The starting design is a helical minibinder of 74 residues, modelled against the leucine-responsive regulatory protein from Rhodobacterales.

Target: MADTVQLDPFDIQILRRLSADGRISVQDLSDGIGLSPTPTARRVRRLEQVGIITGYGARIDEAALGFDVSVFVSVQLDKQIDEALVKFETALASFPEVVDCWLMTGDRDYLMRVATTGLRDFEAFLVGRLTKVEGVASIQSSIPIRQVKAGYARTP

Starting design: MSAREQVEAFIKNFKKARDFYRRKGDEDHAEIFSYMIRQYKRALREMGEEELEKFLRRLGKLASEMLEYYRRQR

Co-folded model of the target and the binder:
């Protein structure tokens, strides 16, 4: 249980470069870190196999797709019991508007990010989906004005 | 401390690290240090002082970090 994957400096450089450009070729990656492509590719595969690299995906501009309004929504359930959590999380899984959701410590049970086409769409989500979930006691919304920092993963 | 002397010092330390990892049975790190030994020896054979300075600017920091990683484990 206490086992920690140890990363050497080559592993760290590989992670930094892949975090910046997931489409970097093995050749360019190996040139950047001063190894040949074979040991470089083997290390990338090991980082994938041990689960440090969890996957690859495109970074997508939601506004270009018409999702112009992003809202952070805090939800408090009227009961903080396992059955209520499971019911909420099951309902939430069917809501395409919900991009991220975390179970939170403190007074609020969940924090989620909701991406919608506009404020009318957000209202439709609240009225037509979220408030209909059994056990929802309160909802608080906060609209980000602008994203000040964008990090997708912290690397060492 | 010329660039040539710095590369020679790296090679000496890489050999110590390689031998340590071979004894420990860590073939991955032993192979990485073996690779760096070959790479730095080739640089000594083929490069003059100015080229070695560029070589060290490109690779020397990571090499130093790898040696520090080794030192924390021995």
């Amino acid at each position: 249980m206490a086992d920690t994957v140890q990363l050497d400096p080559f592993d760290i450089q590989i992670l930094r470069r892949l975090s910046a450009d997931g489409r970097i070729s093995v050749q360019d990656l190996s040139d950047g870190i001063g190894l040949s492509p074979t040991p470089t590719a083997r290390r990338v595969r090991r980082l994938e196999q041990v689960g440090i690299i969890t996957g690859y995906g495109a970074r997508i501009d939601e506004a270009a797709l018409g999702f112009d309004v992003s809202v952070f929504v805090s939800v408090q359930l009227d009961k903080q019991i396992d059955e209520a959590l499971v019911k909420f999380e099951t309902a939430l899984a069917s809501f395409p508007e919900v991009v991220d959701c975390w179970l939170m410590t403190g007074d609020r049970d969940y924090l989620m990010r909701v991406a919608t086409t506009g404020l009318r769409d957000f209202e439709a989500f609240l009225v037509g989906r979220l408030t209909k979930v059994e056990g929802v006691a309160s909802i608080q919304s906060s609209i980000p004005i602008r994203q000040v920092k964008a990090g997708y993963a912290r690397t060492p | 401390m010329s660039a040539r002397e710095q590369v020679e010092a790296f090679i000496k330390n890489f050999k110590k690290a390689r031998d340590f990892y071979r004894r420990k049975g860590d073939e991955d790190h032993a192979e990485i240090f073996s690779y760096m030994i070959r790479q730095y020896k080739r640089a000594l054979r083929e490069m003059g002082e100015e080229e070695l300075e560029k070589f060290l600017r490109r690779l020397g920091k990571l090499a130093s970090e790898m040696l520090e990683y080794y030192r924390r484990q021995r």

On the binder's second helix, Asp28 and Glu31 pair with target Arg42, Asp28 also reaches target Arg43, and His29 hydrogen-bonds to target Asp8. Binder Ile32, Tyr35 and Met36 cover a patch formed by target Phe10, Leu35 and Ser36. From the third helix, Leu62, Glu65, Met66 and Tyr69 gather around target Pro9. All structures and outcomes here come from comparing computed models, not from measurement.

Each trial makes replacements in the template, the best binder so far.

Problem. Could Leu59 to Tyr weaken the interaction with the target?

Solution. Unlikely; it is predicted to strengthen it. Leucine only grazes target Ile33 and Gly34. Tyrosine rests against both and hydrogen-bonds to the side chain and backbone of target Asp31, which also gains a salt bridge from binder Arg58. A long ring with a polar tip seems to suit this end of a target helix. Tyr59 joins the template.

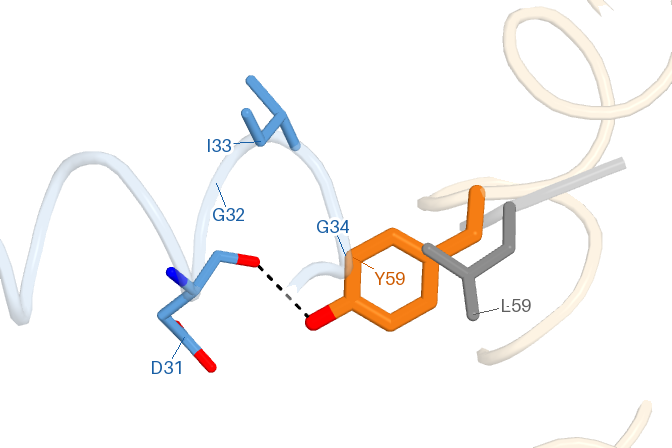
Leu59 to Tyr, with the old side chain gray, the new one orange, and target Asp31, Gly32, Ile33 and Gly34 blue. Dashes in these pictures mark polar contacts in a single prediction; the text counts only contacts that most of the models share.

Problem. Is Ile32 to Phe likely to make the binder stickier?

Solution. No, it is predicted to be far less sticky. Isoleucine fits among target Phe10, Leu35 and Arg43, whereas the variant cannot be placed reliably. The rigid ring may be too bulky there.

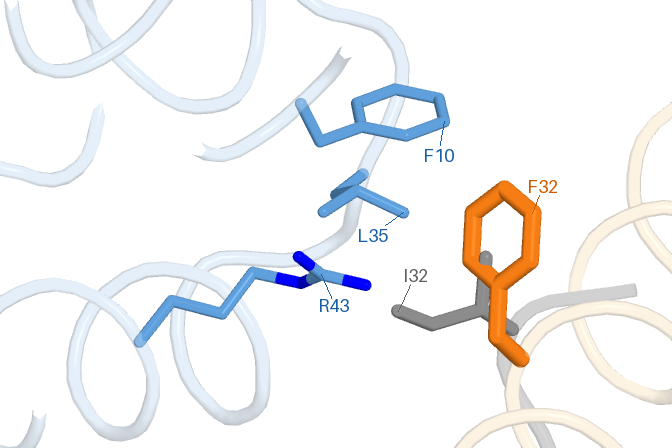
Ile32 to Phe beside target Phe10, Leu35 and Arg43.

Problem. In which direction does Arg4 to Lys push binding?

Solution. Nowhere; predicted binding stays about level. This first-helix position keeps its charge and has no lasting target contact with either residue. The template keeps Arg4.

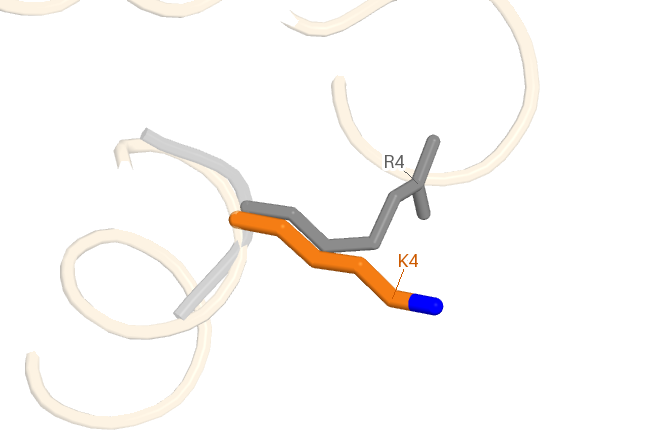
Arg4 to Lys, with no target residue near enough to draw.

Problem. Would the Tyr35 to Pro variant outcompete the template?

Solution. No, it is expected to lose badly. Tyrosine lies against target loop residues Leu35 and Ser36, and with proline no dependable complex emerges. Proline removes the aromatic surface and, lacking a backbone amide hydrogen, probably disturbs the second helix too.

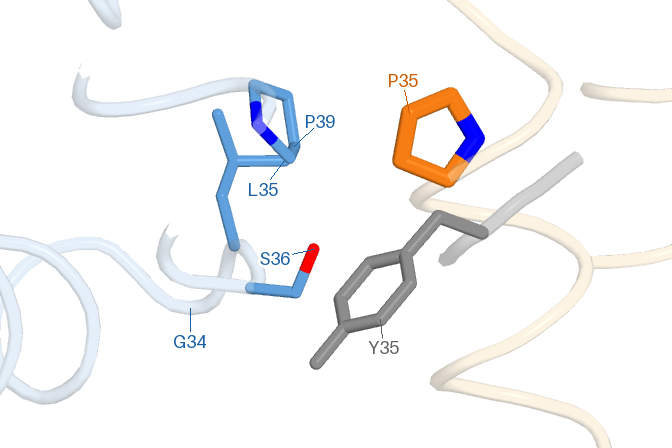
Tyr35 to Pro beside target Leu35, Ser36 and Pro39.

Problem. Could Leu62 to Trp with Glu65 to Ile weaken the interaction?

Solution. Yes, the prediction is much weaker binding. Leu62 nestles among target Pro9, Phe10, Gln13 and Ile33, and Glu65 touches that same proline. The variant's placement is uncertain. Tryptophan may overfill the site, but this trial cannot separate the replacements.

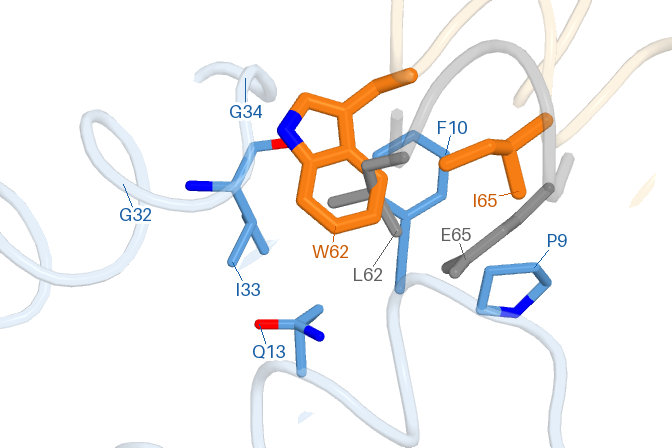
Leu62 to Trp and Glu65 to Ile beside target Pro9, Phe10, Gln13 and Ile33.

Problem. Are Arg4 to Lys and Glu27 to Asp likely to make the binder stickier?

Solution. No, computed binding is essentially unchanged. Both preserve charge, and neither position steadily engages the target before or after. Neither is kept.

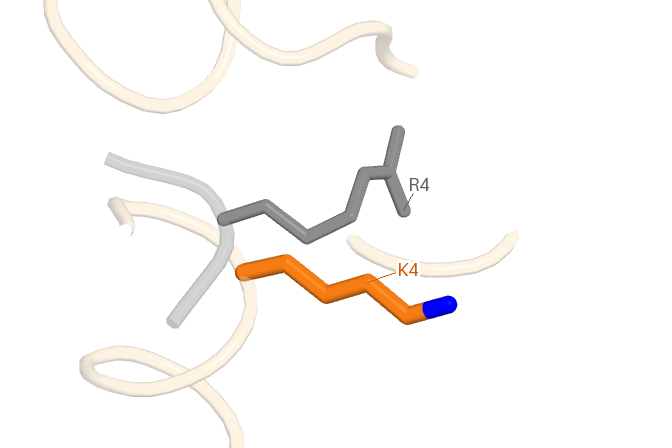
Arg4 to Lys, with no target residue within drawing range.

Problem. In which direction do Met36 to Trp and Tyr69 to His push binding?

Solution. Sharply downward, in the prediction. Met36 leans on target Phe10, and Tyr69 on target Asp8 and Pro9. The variant finds no convincing fit, which could reflect crowding by tryptophan, poorer coverage by histidine, or both.

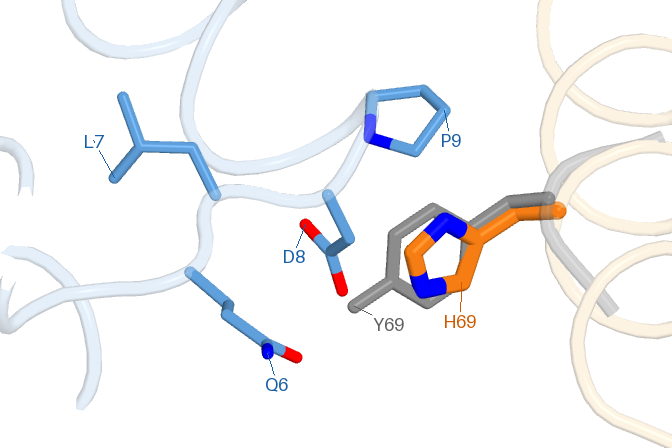
Tyr69 to His beside target Gln6, Leu7, Asp8 and Pro9.

Problem. Would a variant with Ile32 to Asp and Tyr59 to Ile outcompete the template?

Solution. Plausibly not; the models look evenly matched. Asp32 still touches target Phe10 and Leu35, and takes over from binder Asp28 in pairing with target Arg43. Ile59 retains only target Gly34, while binder Arg58 trades its salt bridge with target Asp31 for a backbone hydrogen bond. A gain at position 32 may offset a loss at 59, though neither is isolated. The template stands.

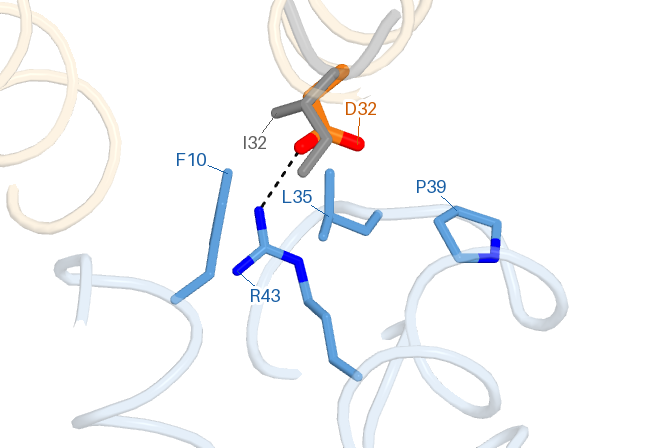
Ile32 to Asp beside target Phe10, Leu35, Pro39 and Arg43.

Problem. Could Tyr59 to Arg weaken the interaction?

Solution. Yes, it is expected to. Arginine merely brushes target Gly34, giving up the packing on target Ile33 and the hydrogen bonds to target Asp31. Binder Arg58 loses its salt bridge as well. Positive charge apparently cannot substitute for the ring and its hydroxyl.

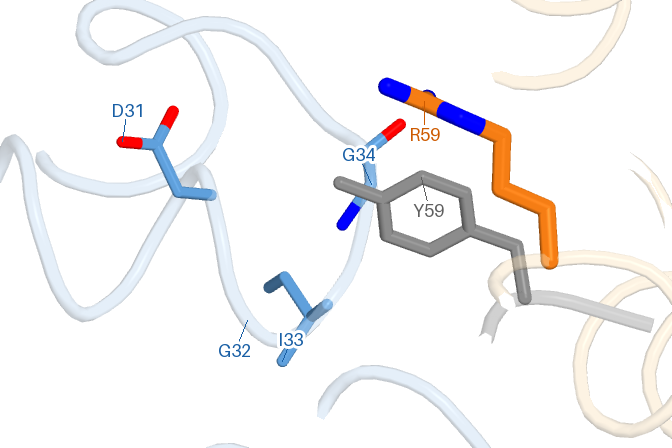
Tyr59 to Arg beside target Asp31, Ile33 and Gly34.

Problem. Are Tyr59 to His and Gln73 to Thr likely to make the binder stickier?

Solution. No, it is modelled as less sticky. Histidine scarcely reaches target Gly34 and makes no bond to target Asp31, where binder Arg58 shifts from salt bridge to backbone hydrogen bond. Thr73 loses a faint contact with target Gln6. The shorter ring is a plausible cause, but threonine could contribute.

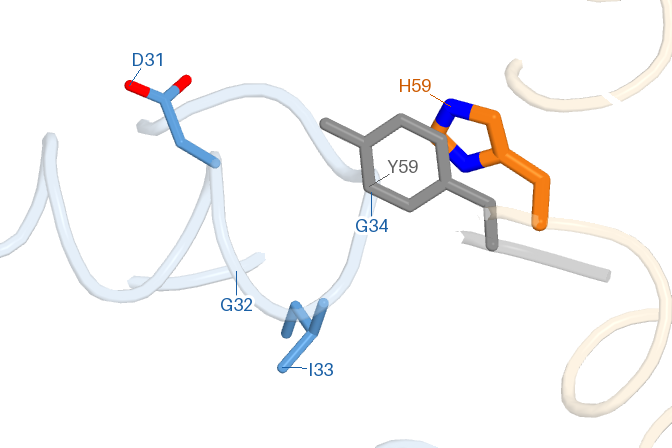
Tyr59 to His beside target Asp31, Ile33 and Gly34.

Problem. In which direction does Tyr59 to Ala push binding?

Solution. Steeply downward, by prediction. No trustworthy arrangement is found, and a methyl group presumably cannot replace tyrosine's contacts with target Asp31, Ile33 and Gly34. Those contacts alone do not explain why alanine fares so much worse than arginine.

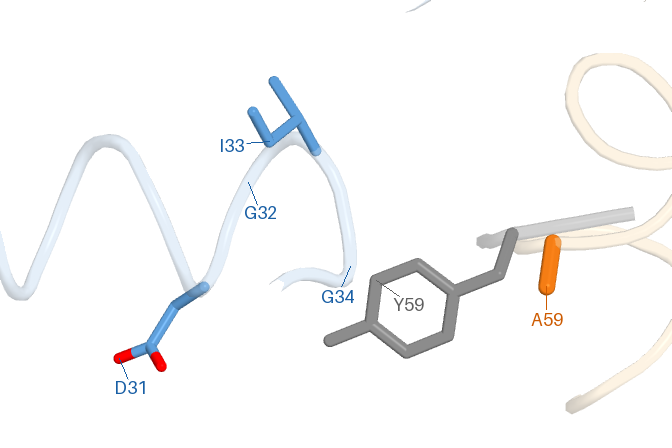
Tyr59 to Ala beside target Asp31, Ile33 and Gly34.

Problem. Would a variant with His29 to Lys and Met66 to Pro outcompete the template?

Solution. No, it is predicted to lose. The binder sits differently: position 29 leaves target Asp8 to bond with the backbone of target Asp31 and Gly32 and rest on neighbouring Ile33 and Gly34. Position 66 moves from target Asp8, Pro9 and Phe10 to Phe10 and Leu35. A distorted third helix or the lost histidine bond might drive the shift.

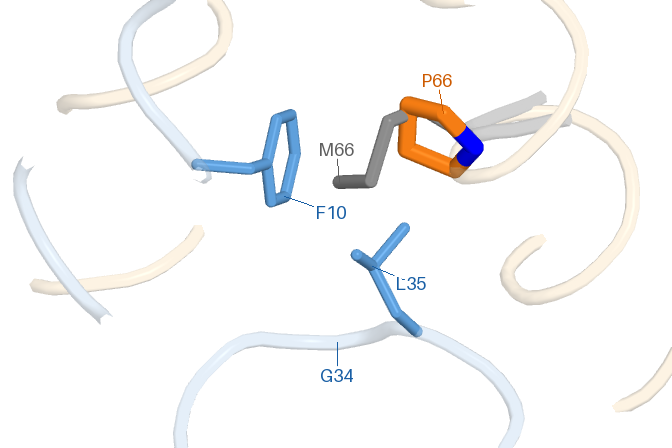
Met66 to Pro beside target Phe10, Gly34 and Leu35, with the old binder laid onto the new pose.

Problem. Could Gln6 to Arg with Ile32 to Glu weaken the interaction?

Solution. Unlikely; predicted binding is far stronger. Binder position 6 has no steady target contact in either form. Glu32 gives up target Phe10, lies along target Leu35 and Pro39, and forms a salt bridge with target Arg43. Binder Asp28 releases that arginine and settles against target Arg42. Glutamate's length may let it combine packing with charge pairing, outweighing repulsion from nearby target Asp8. The contacts point to Glu32, but no variant isolates it. Both replacements join the template.

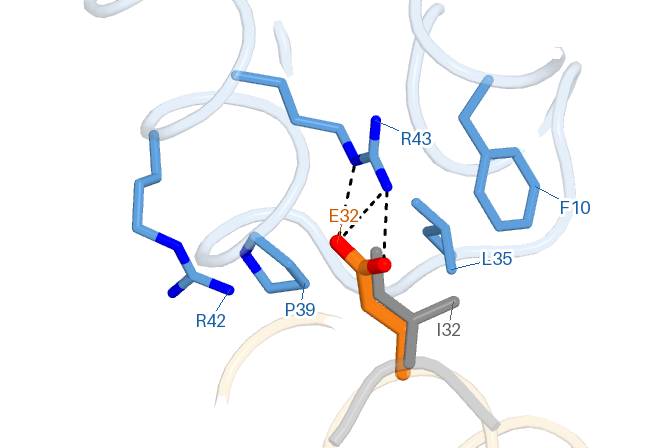
Ile32 to Glu beside target Phe10, Leu35, Pro39, Arg42 and Arg43.

Problem. Are Leu62 to Val and Glu65 to Asp likely to make the binder stickier?

Solution. No, modelled binding stays similar. Valine loses target Ile33 but holds Pro9, Phe10 and Gln13, and aspartate still meets target Pro9. Enough packing seems to survive the shortening. Neither is carried forward.

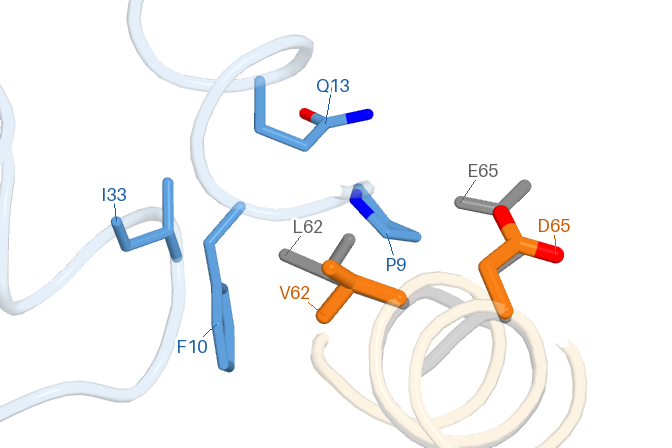
Leu62 to Val and Glu65 to Asp beside target Pro9, Phe10, Gln13 and Ile33.

Problem. In which direction do His29 to Trp and Met66 to Phe push binding?

Solution. Far downward, as computed. His29 bonds to target Asp8, while flexible Met66 fits against target Asp8, Pro9 and Phe10. The variant has no well-defined placement, perhaps because one or both bulky rings crowd this shared patch.

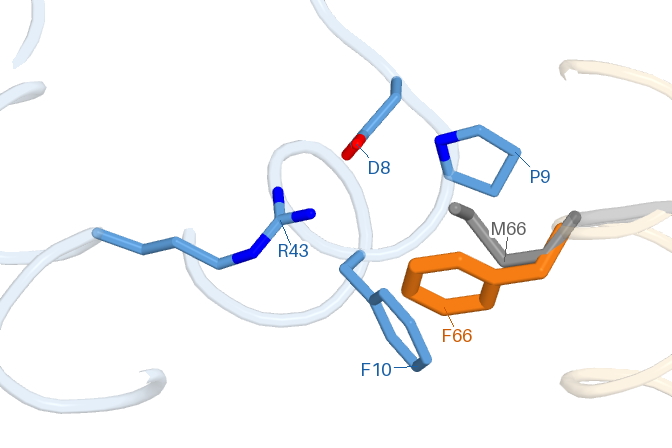
Met66 to Phe beside target Asp8, Pro9, Phe10 and Arg43, with the variant laid onto the earlier pose.

Problem. Would the Tyr35 to Ser variant outcompete the template?

Solution. No, the expectation is that it loses. Serine abandons target Leu35 and only skims target Ser36. This suggests that the ring's packing matters in itself, apart from any backbone strain that proline adds here.

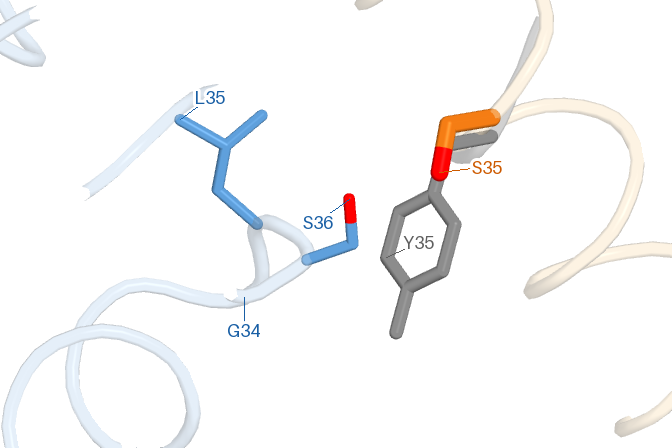
Tyr35 to Ser beside target Gly34, Leu35 and Ser36.

Problem. Could Leu62 to Phe with Tyr69 to Thr weaken the interaction?

Solution. Yes, a large loss is predicted. Both original residues press on target Pro9, and the variant cannot be positioned with confidence. Phenylalanine may crowd target Phe10, while threonine may uncover target Asp8. Their shares of the loss are unknown.

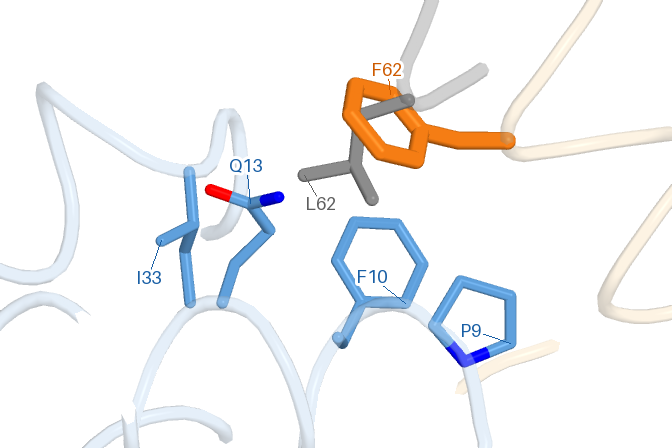
Leu62 to Phe beside target Pro9, Phe10, Gln13 and Ile33.

Problem. Are Glu31 to Lys and Leu62 to Val likely to make the binder stickier?

Solution. No, predicted binding hardly moves. Lysine forfeits the salt bridge to target Arg42, and valine again loses only target Ile33. That bridge seems dispensable, perhaps because binder Asp28 also pairs with the same arginine. The template is unchanged.

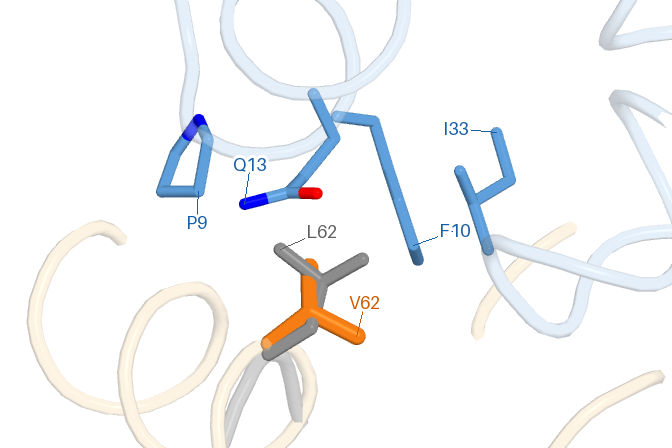
Leu62 to Val beside target Pro9, Phe10, Gln13 and Ile33.

The best design overall carries Gln6 to Arg, Ile32 to Glu and Leu59 to Tyr. It has a confidently modelled interface and is predicted to bind far better than the start.

Final design: MSARERVEAFIKNFKKARDFYRRKGDEDHAEEFSYMIRQYKRALREMGEEELEKFLRRYGKLASEMLEYYRRQR

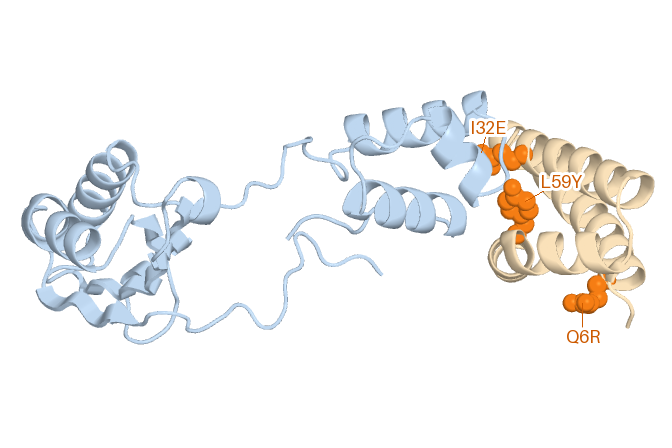
The final complex, with the target pale blue, the binder pale orange, and side chains that differ from the start as orange spheres.

On the binder's second helix, the predictions favor acidic residues facing target Arg42 and Arg43: Asp28 and, on evidence from a paired replacement, Glu32. They also favor Tyr35 lying across the target loop. On the third helix, they favor Tyr59, which offers both packing and hydrogen bonding around target Asp31 to Gly34, and a modest aliphatic residue, leucine or valine, at position 62.

Paired trials support keeping binder His29, Met36, Met66 and Tyr69 around target Asp8, Pro9 and Phe10, and suggest avoiding large rings at binder positions 29, 36, 62 and 66. Single replacements argue more directly against phenylalanine at 32, proline or serine at 35, and alanine or arginine at 59.